# Fitting a nanobody to a Streptomyces H-type lectin domain

This site on a Streptomyces H-type lectin domain-containing protein poses a mixed chemical problem. Its strands expose aromatic rings, charged side chains and bare backbone close together, so a binder must cover greasy surface while satisfying the polar groups beside it. All structures and effects described here are computed, and none has been confirmed by experiment.

Target sequence: MASVTHFHYEFSDSNGFAPGTSRGFFFGPYAWNQSAVLVNAHPFDASGSDRTLVVTEVRRRTTPDQFVEITVRNTGRDTMYIWYVELGLISP

Starting nanobody: QVQLVESGGGLVQAGGSLRLSCAASERTFRRYPSGWFRQAPGKEREFVAAINWSGDFTDYADSVKGRFTISRDNNKNTISLQMNSLKPEDTAVYYCAATRGTADVHQERWYKHWGQGTQVTVSS

Numbering is sequential along each chain and follows no antibody scheme. Each step mutates the reference, the best nanobody design so far.

## 1. What does H106Q do in CDR3?

The binder's H106 rests against target R23. With glutamine there, predicted binding is unchanged. Q106 makes the same contact, so the ring seems dispensable. The starting design remains the reference.

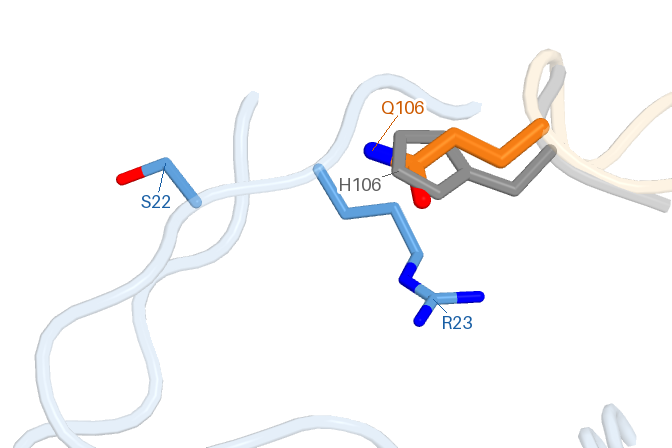
H106Q near target S22 and R23, with the old side chain gray, the new one orange and target residues blue. These views use one predicted model apiece and draw its polar contacts as dashes; a bond that most other predictions lack is treated as absent in the text.

## 2. How does H106D fare at the same spot?

Aspartate now replaces the histidine that lies on target R23. Predicted affinity falls sharply, and the mutation is dropped. No reliable pose emerges. Although an acid might seem to suit arginine, it may clash electrostatically with binder D104 or target D13, as neutral glutamine would not.

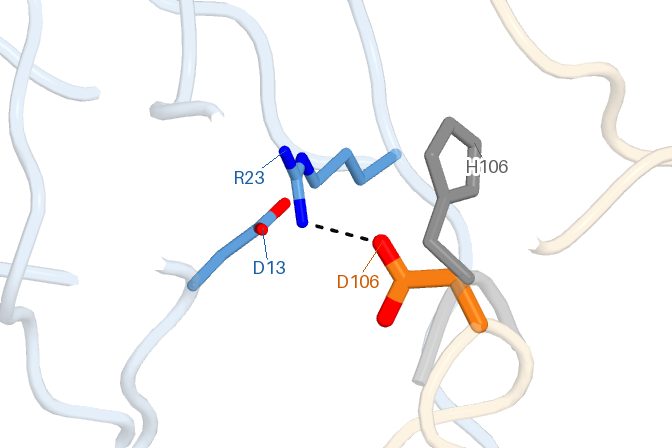
H106D with target D13 and R23.

## 3. What follows from D59Q in CDR2?

The binder's D59 only grazes target S22, R23 and G24. Predicted binding is improved, and this becomes the reference. Q59 packs against target G24 and hydrogen-bonds to its backbone and to target T71. Binder H106 also gains a bond to the G24 backbone, while binder F57 leaves G24. The longer, neutral amide probably reaches partners that aspartate cannot.

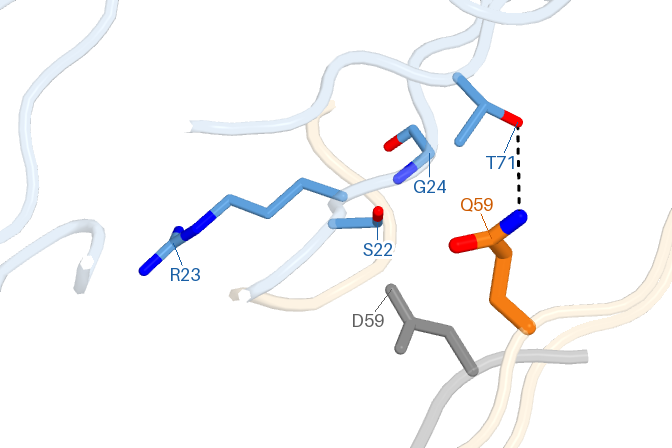
D59Q with target S22, R23, G24 and T71.

## 4. What happens with D104I?

In CDR3, D104 lies against target F11 and F25 and forms a salt bridge with target R23. Isoleucine is predicted to be very harmful and is not kept. The complex cannot be modelled with confidence. A greasy side chain might suit the rings, but it cannot pair with arginine, which is probably the greater need.

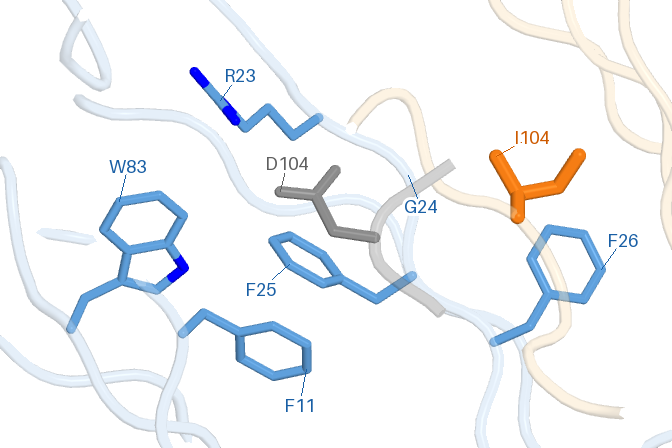
D104I, laid onto the earlier design's pose, with target F11, R23, G24, F25, F26 and W83.

## 5. What is the effect of T102N?

T102 in CDR3 packs against target Y9 and F27 and hydrogen-bonds to the backbone of target G28. Asparagine is predicted to be harmless, and the reference stands. N102 keeps the packing and a bond to G28, though the backbone-to-backbone bond goes and binder N52, F57 and V105 leave target F26. Another small, neutral polar residue apparently serves.

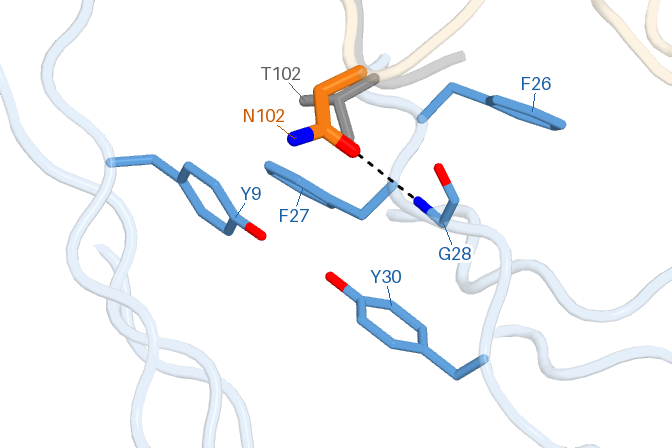
T102N with target Y9, F26, F27, G28 and Y30.

## 6. How does W53Y affect CDR2?

The binder's W53 sits on P64 in a target loop. With tyrosine, predicted affinity rises, giving a new reference. Y53 still sits on P64, while binder Y32 gains contact with target P29 and binder S54 loses its hydrogen bond to target R61. Less bulk may help neighbouring loops settle, but the contacts offer no clear explanation.

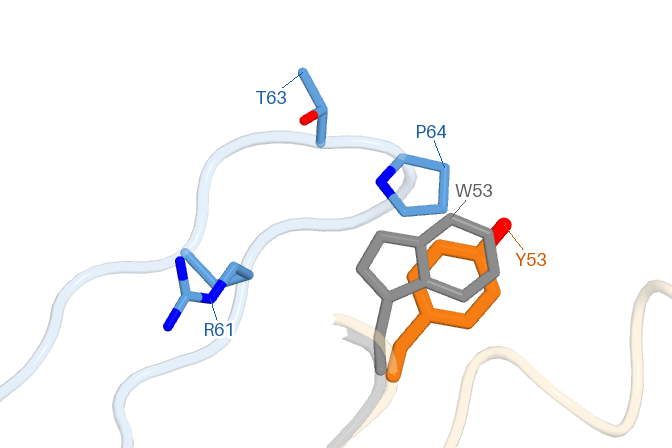
W53Y with target R61, T63 and P64.

## 7. What does G101L do in CDR3?

The binder's G101 lightly brushes target F26, G28, P29 and F67. The predicted effect of leucine is strongly negative, so glycine stays. L101 gains no real packing, and binder Y32 loses target P29 and F67, although binder Y53 reaches target R61. The side chain may displace Y32, or the loop may need glycine's flexibility.

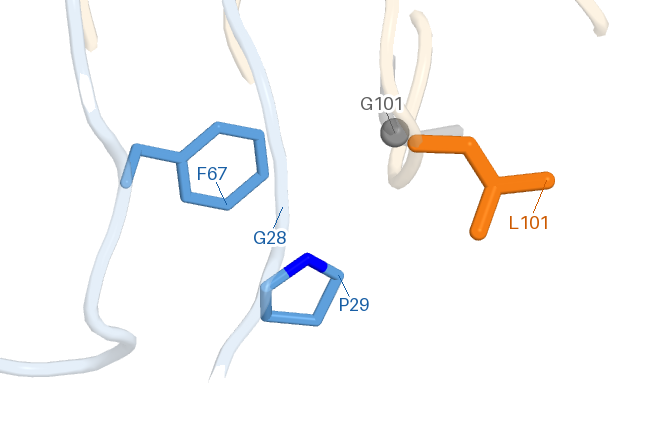
G101L with target G28, P29 and F67.

## 8. And what about G101Y?

Tyrosine replaces the same glycine, which skims target F26, G28, P29 and F67. Predicted binding is reduced, and glycine is again retained. Y101 makes little contact, and binder Y32 again loses P29 and F67. Binder Y53 gains contacts with target R61 and T63, and binder R100 forms a salt bridge with target D65. These may explain why the larger tyrosine costs less than leucine.

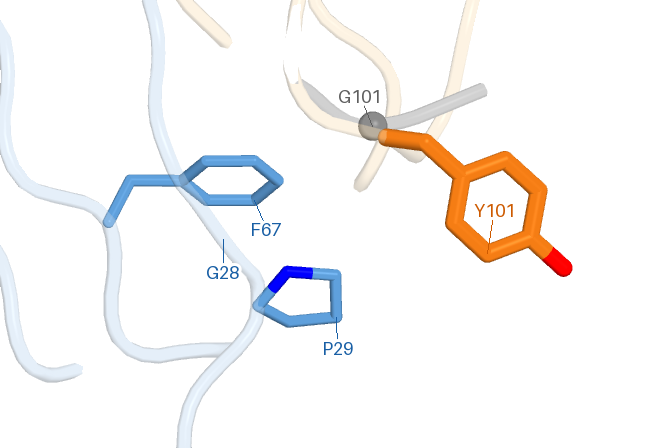
G101Y with target G28, P29 and F67.

## 9. What comes of Y53P?

Proline replaces the CDR2 tyrosine resting on target P64. Predicted affinity holds level, and the reference keeps tyrosine. P53 packs against target F67 instead, while binder Y32 loses target P29 and F67. An aromatic ring thus seems optional at position 53.

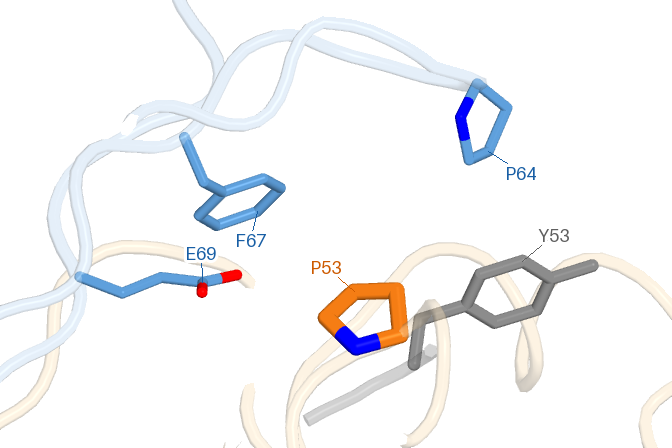
Y53P with target P64, F67 and E69.

## 10. How does T102D behave?

Aspartate replaces the CDR3 threonine that touches target Y9, F27 and G28. It is predicted to impair binding and is discarded. D102 makes the same contacts as asparagine did, and binder F57 and V105 again leave target F26, with F57 also losing target E57. The likely difference is charge, which is costly to bury among aromatic rings.

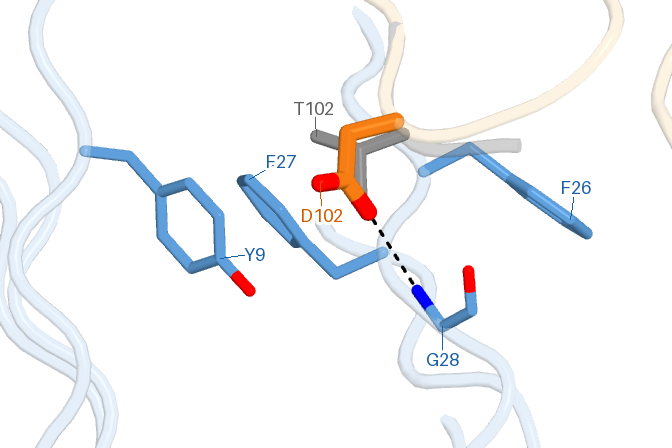
T102D with target Y9, F26, F27 and G28.

## 11. What does Y32F change in CDR1?

The binder's Y32 packs against target P29 and F67. The predicted effect of phenylalanine is neutral, and the reference stands. F32 keeps both contacts, suggesting that the hydroxyl adds little.

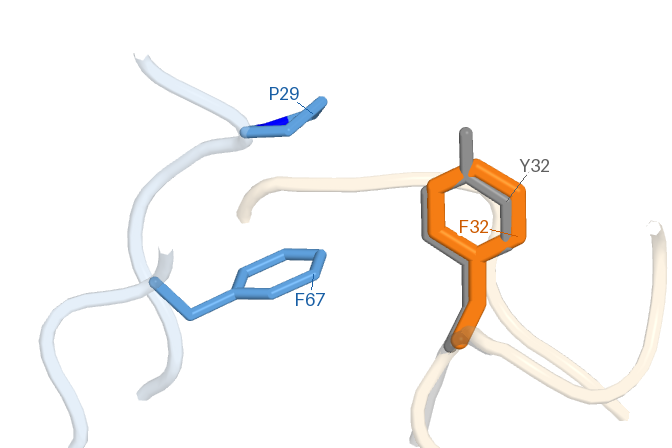
Y32F with target P29 and F67.

## 12. What is the result of R109K?

R109 in CDR3 hydrogen-bonds to the backbone of target S12. Lysine leaves predicted binding unchanged and is not adopted. K109 keeps that bond and adds one to the serine side chain, so either long, basic donor appears adequate.

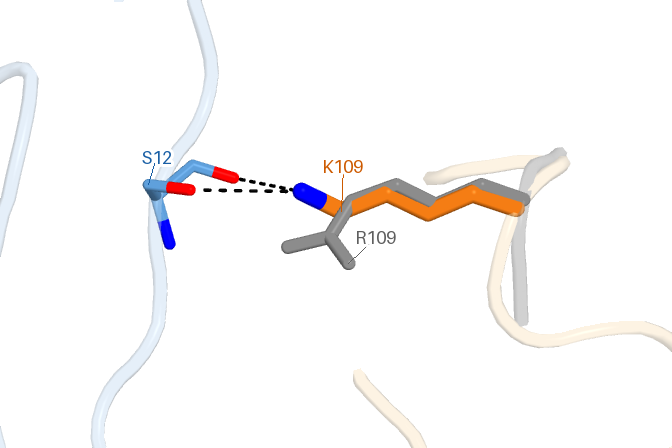
R109K with target S12.

## 13. What happens with A103P?

The backbone of A103 in CDR3 hydrogen-bonds to that of target F26. Predicted affinity falls steeply with proline, and alanine stays. No dependable pose is found. Proline lacks an amide hydrogen and constrains the chain, which probably disrupts pairing with the target strand.

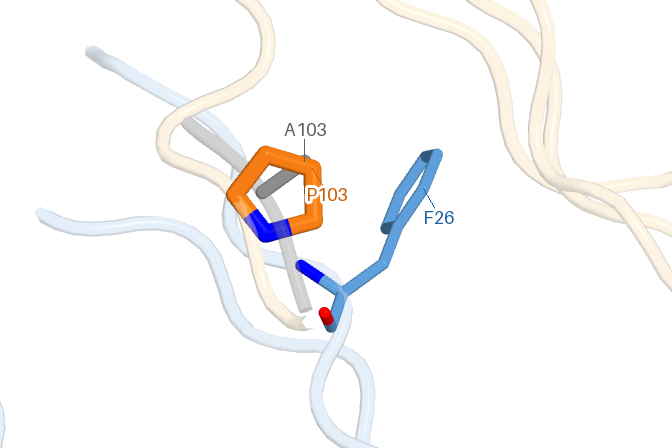
A103P with target F26.

## 14. How does V105S affect CDR3?

The binder's V105 packs against target G24 and F26 and pairs backbone to backbone with G24. Serine is predicted to improve binding and joins the reference. S105 keeps these contacts and adds a hydrogen bond to the G24 backbone, while binder A50 replaces binder N52 against F26. The hydroxyl probably satisfies a backbone group that valine's side chain cannot.

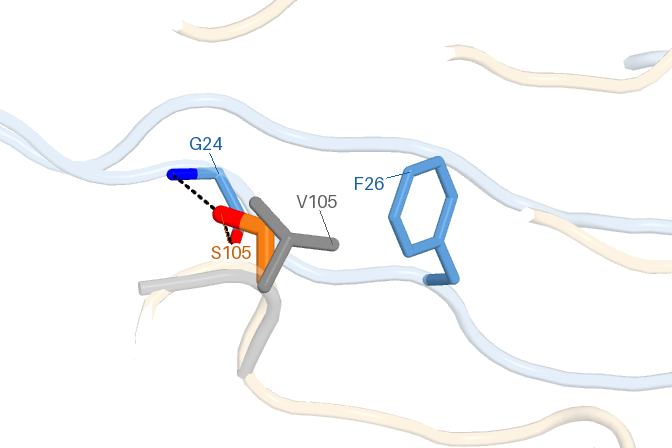
V105S with target G24 and F26.

## 15. What does T102N do alongside S105?

The binder's T102 still touches target Y9, F27 and G28. Predicted binding is again unchanged, so threonine remains. N102 keeps the packing and a bond to G28 but loses the backbone-to-backbone bond, this time with no losses elsewhere. That bond seems expendable.

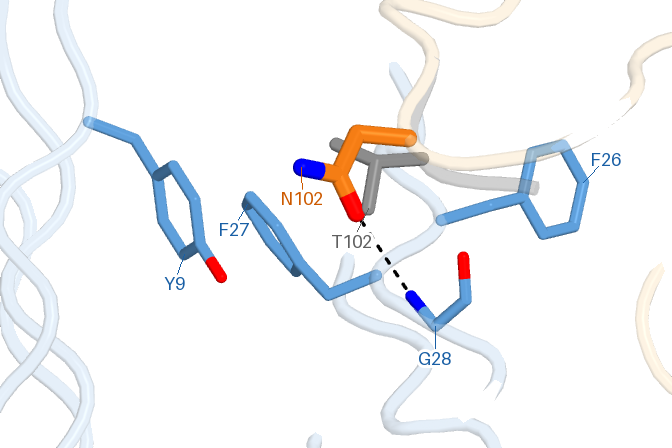
T102N with target Y9, F26, F27 and G28.

## 16. What follows from W110F?

W110 in CDR3 lies on target F11. Phenylalanine is predicted to be harmless, and the reference keeps tryptophan. F110 still covers F11, although binder A50 and S105 lose contact with target F26. The smaller ring appears sufficient.

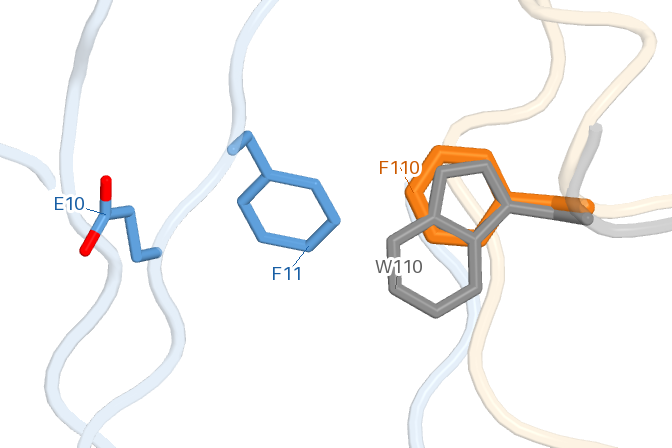
W110F with target E10 and F11.

## What does this target want from a binder?

The best design carries D59Q, W53Y and V105S. Its predicted binding is greatly improved over the start, and its interface is modelled with confidence.

Final nanobody: QVQLVESGGGLVQAGGSLRLSCAASERTFRRYPSGWFRQAPGKEREFVAAINYSGDFTQYADSVKGRFTISRDNNKNTISLQMNSLKPEDTAVYYCAATRGTADSHQERWYKHWGQGTQVTVSS

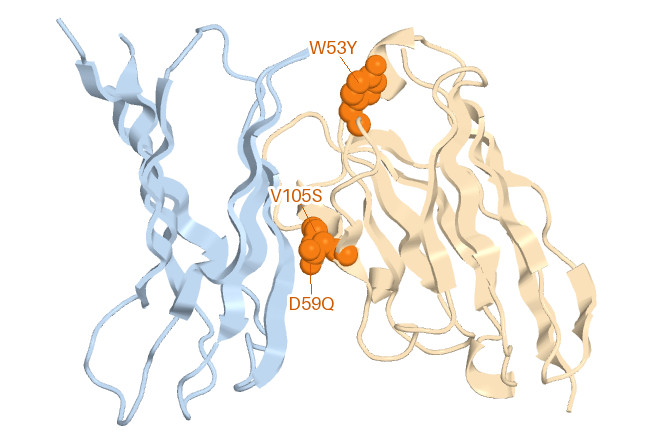
The final complex, with the target pale blue, the binder pale orange and side chains that differ from the start as orange spheres.

The predictions favor a CDR3 that pairs with the target's backbone from G24 to G28. On the binder, that means glycine at 101, a small neutral polar residue at 102, a free backbone amide at 103 and aspartate at 104 facing target R23. Serine at 105 and glutamine at 59 suit the exposed backbone of target G24.

Around this core, binder P33 and F57 cover target F26, and binder R31 and D56 pair with target D65 and R59, though these positions are untested. The models accept tyrosine or phenylalanine at binder position 32, tyrosine or proline at 53, histidine or glutamine at 106, arginine or lysine at 109, and tryptophan or phenylalanine at 110.

The predictions argue against bulk at binder position 101, aspartate at 102 or 106, proline at 103, and trading the charge at 104 for a hydrophobic side chain.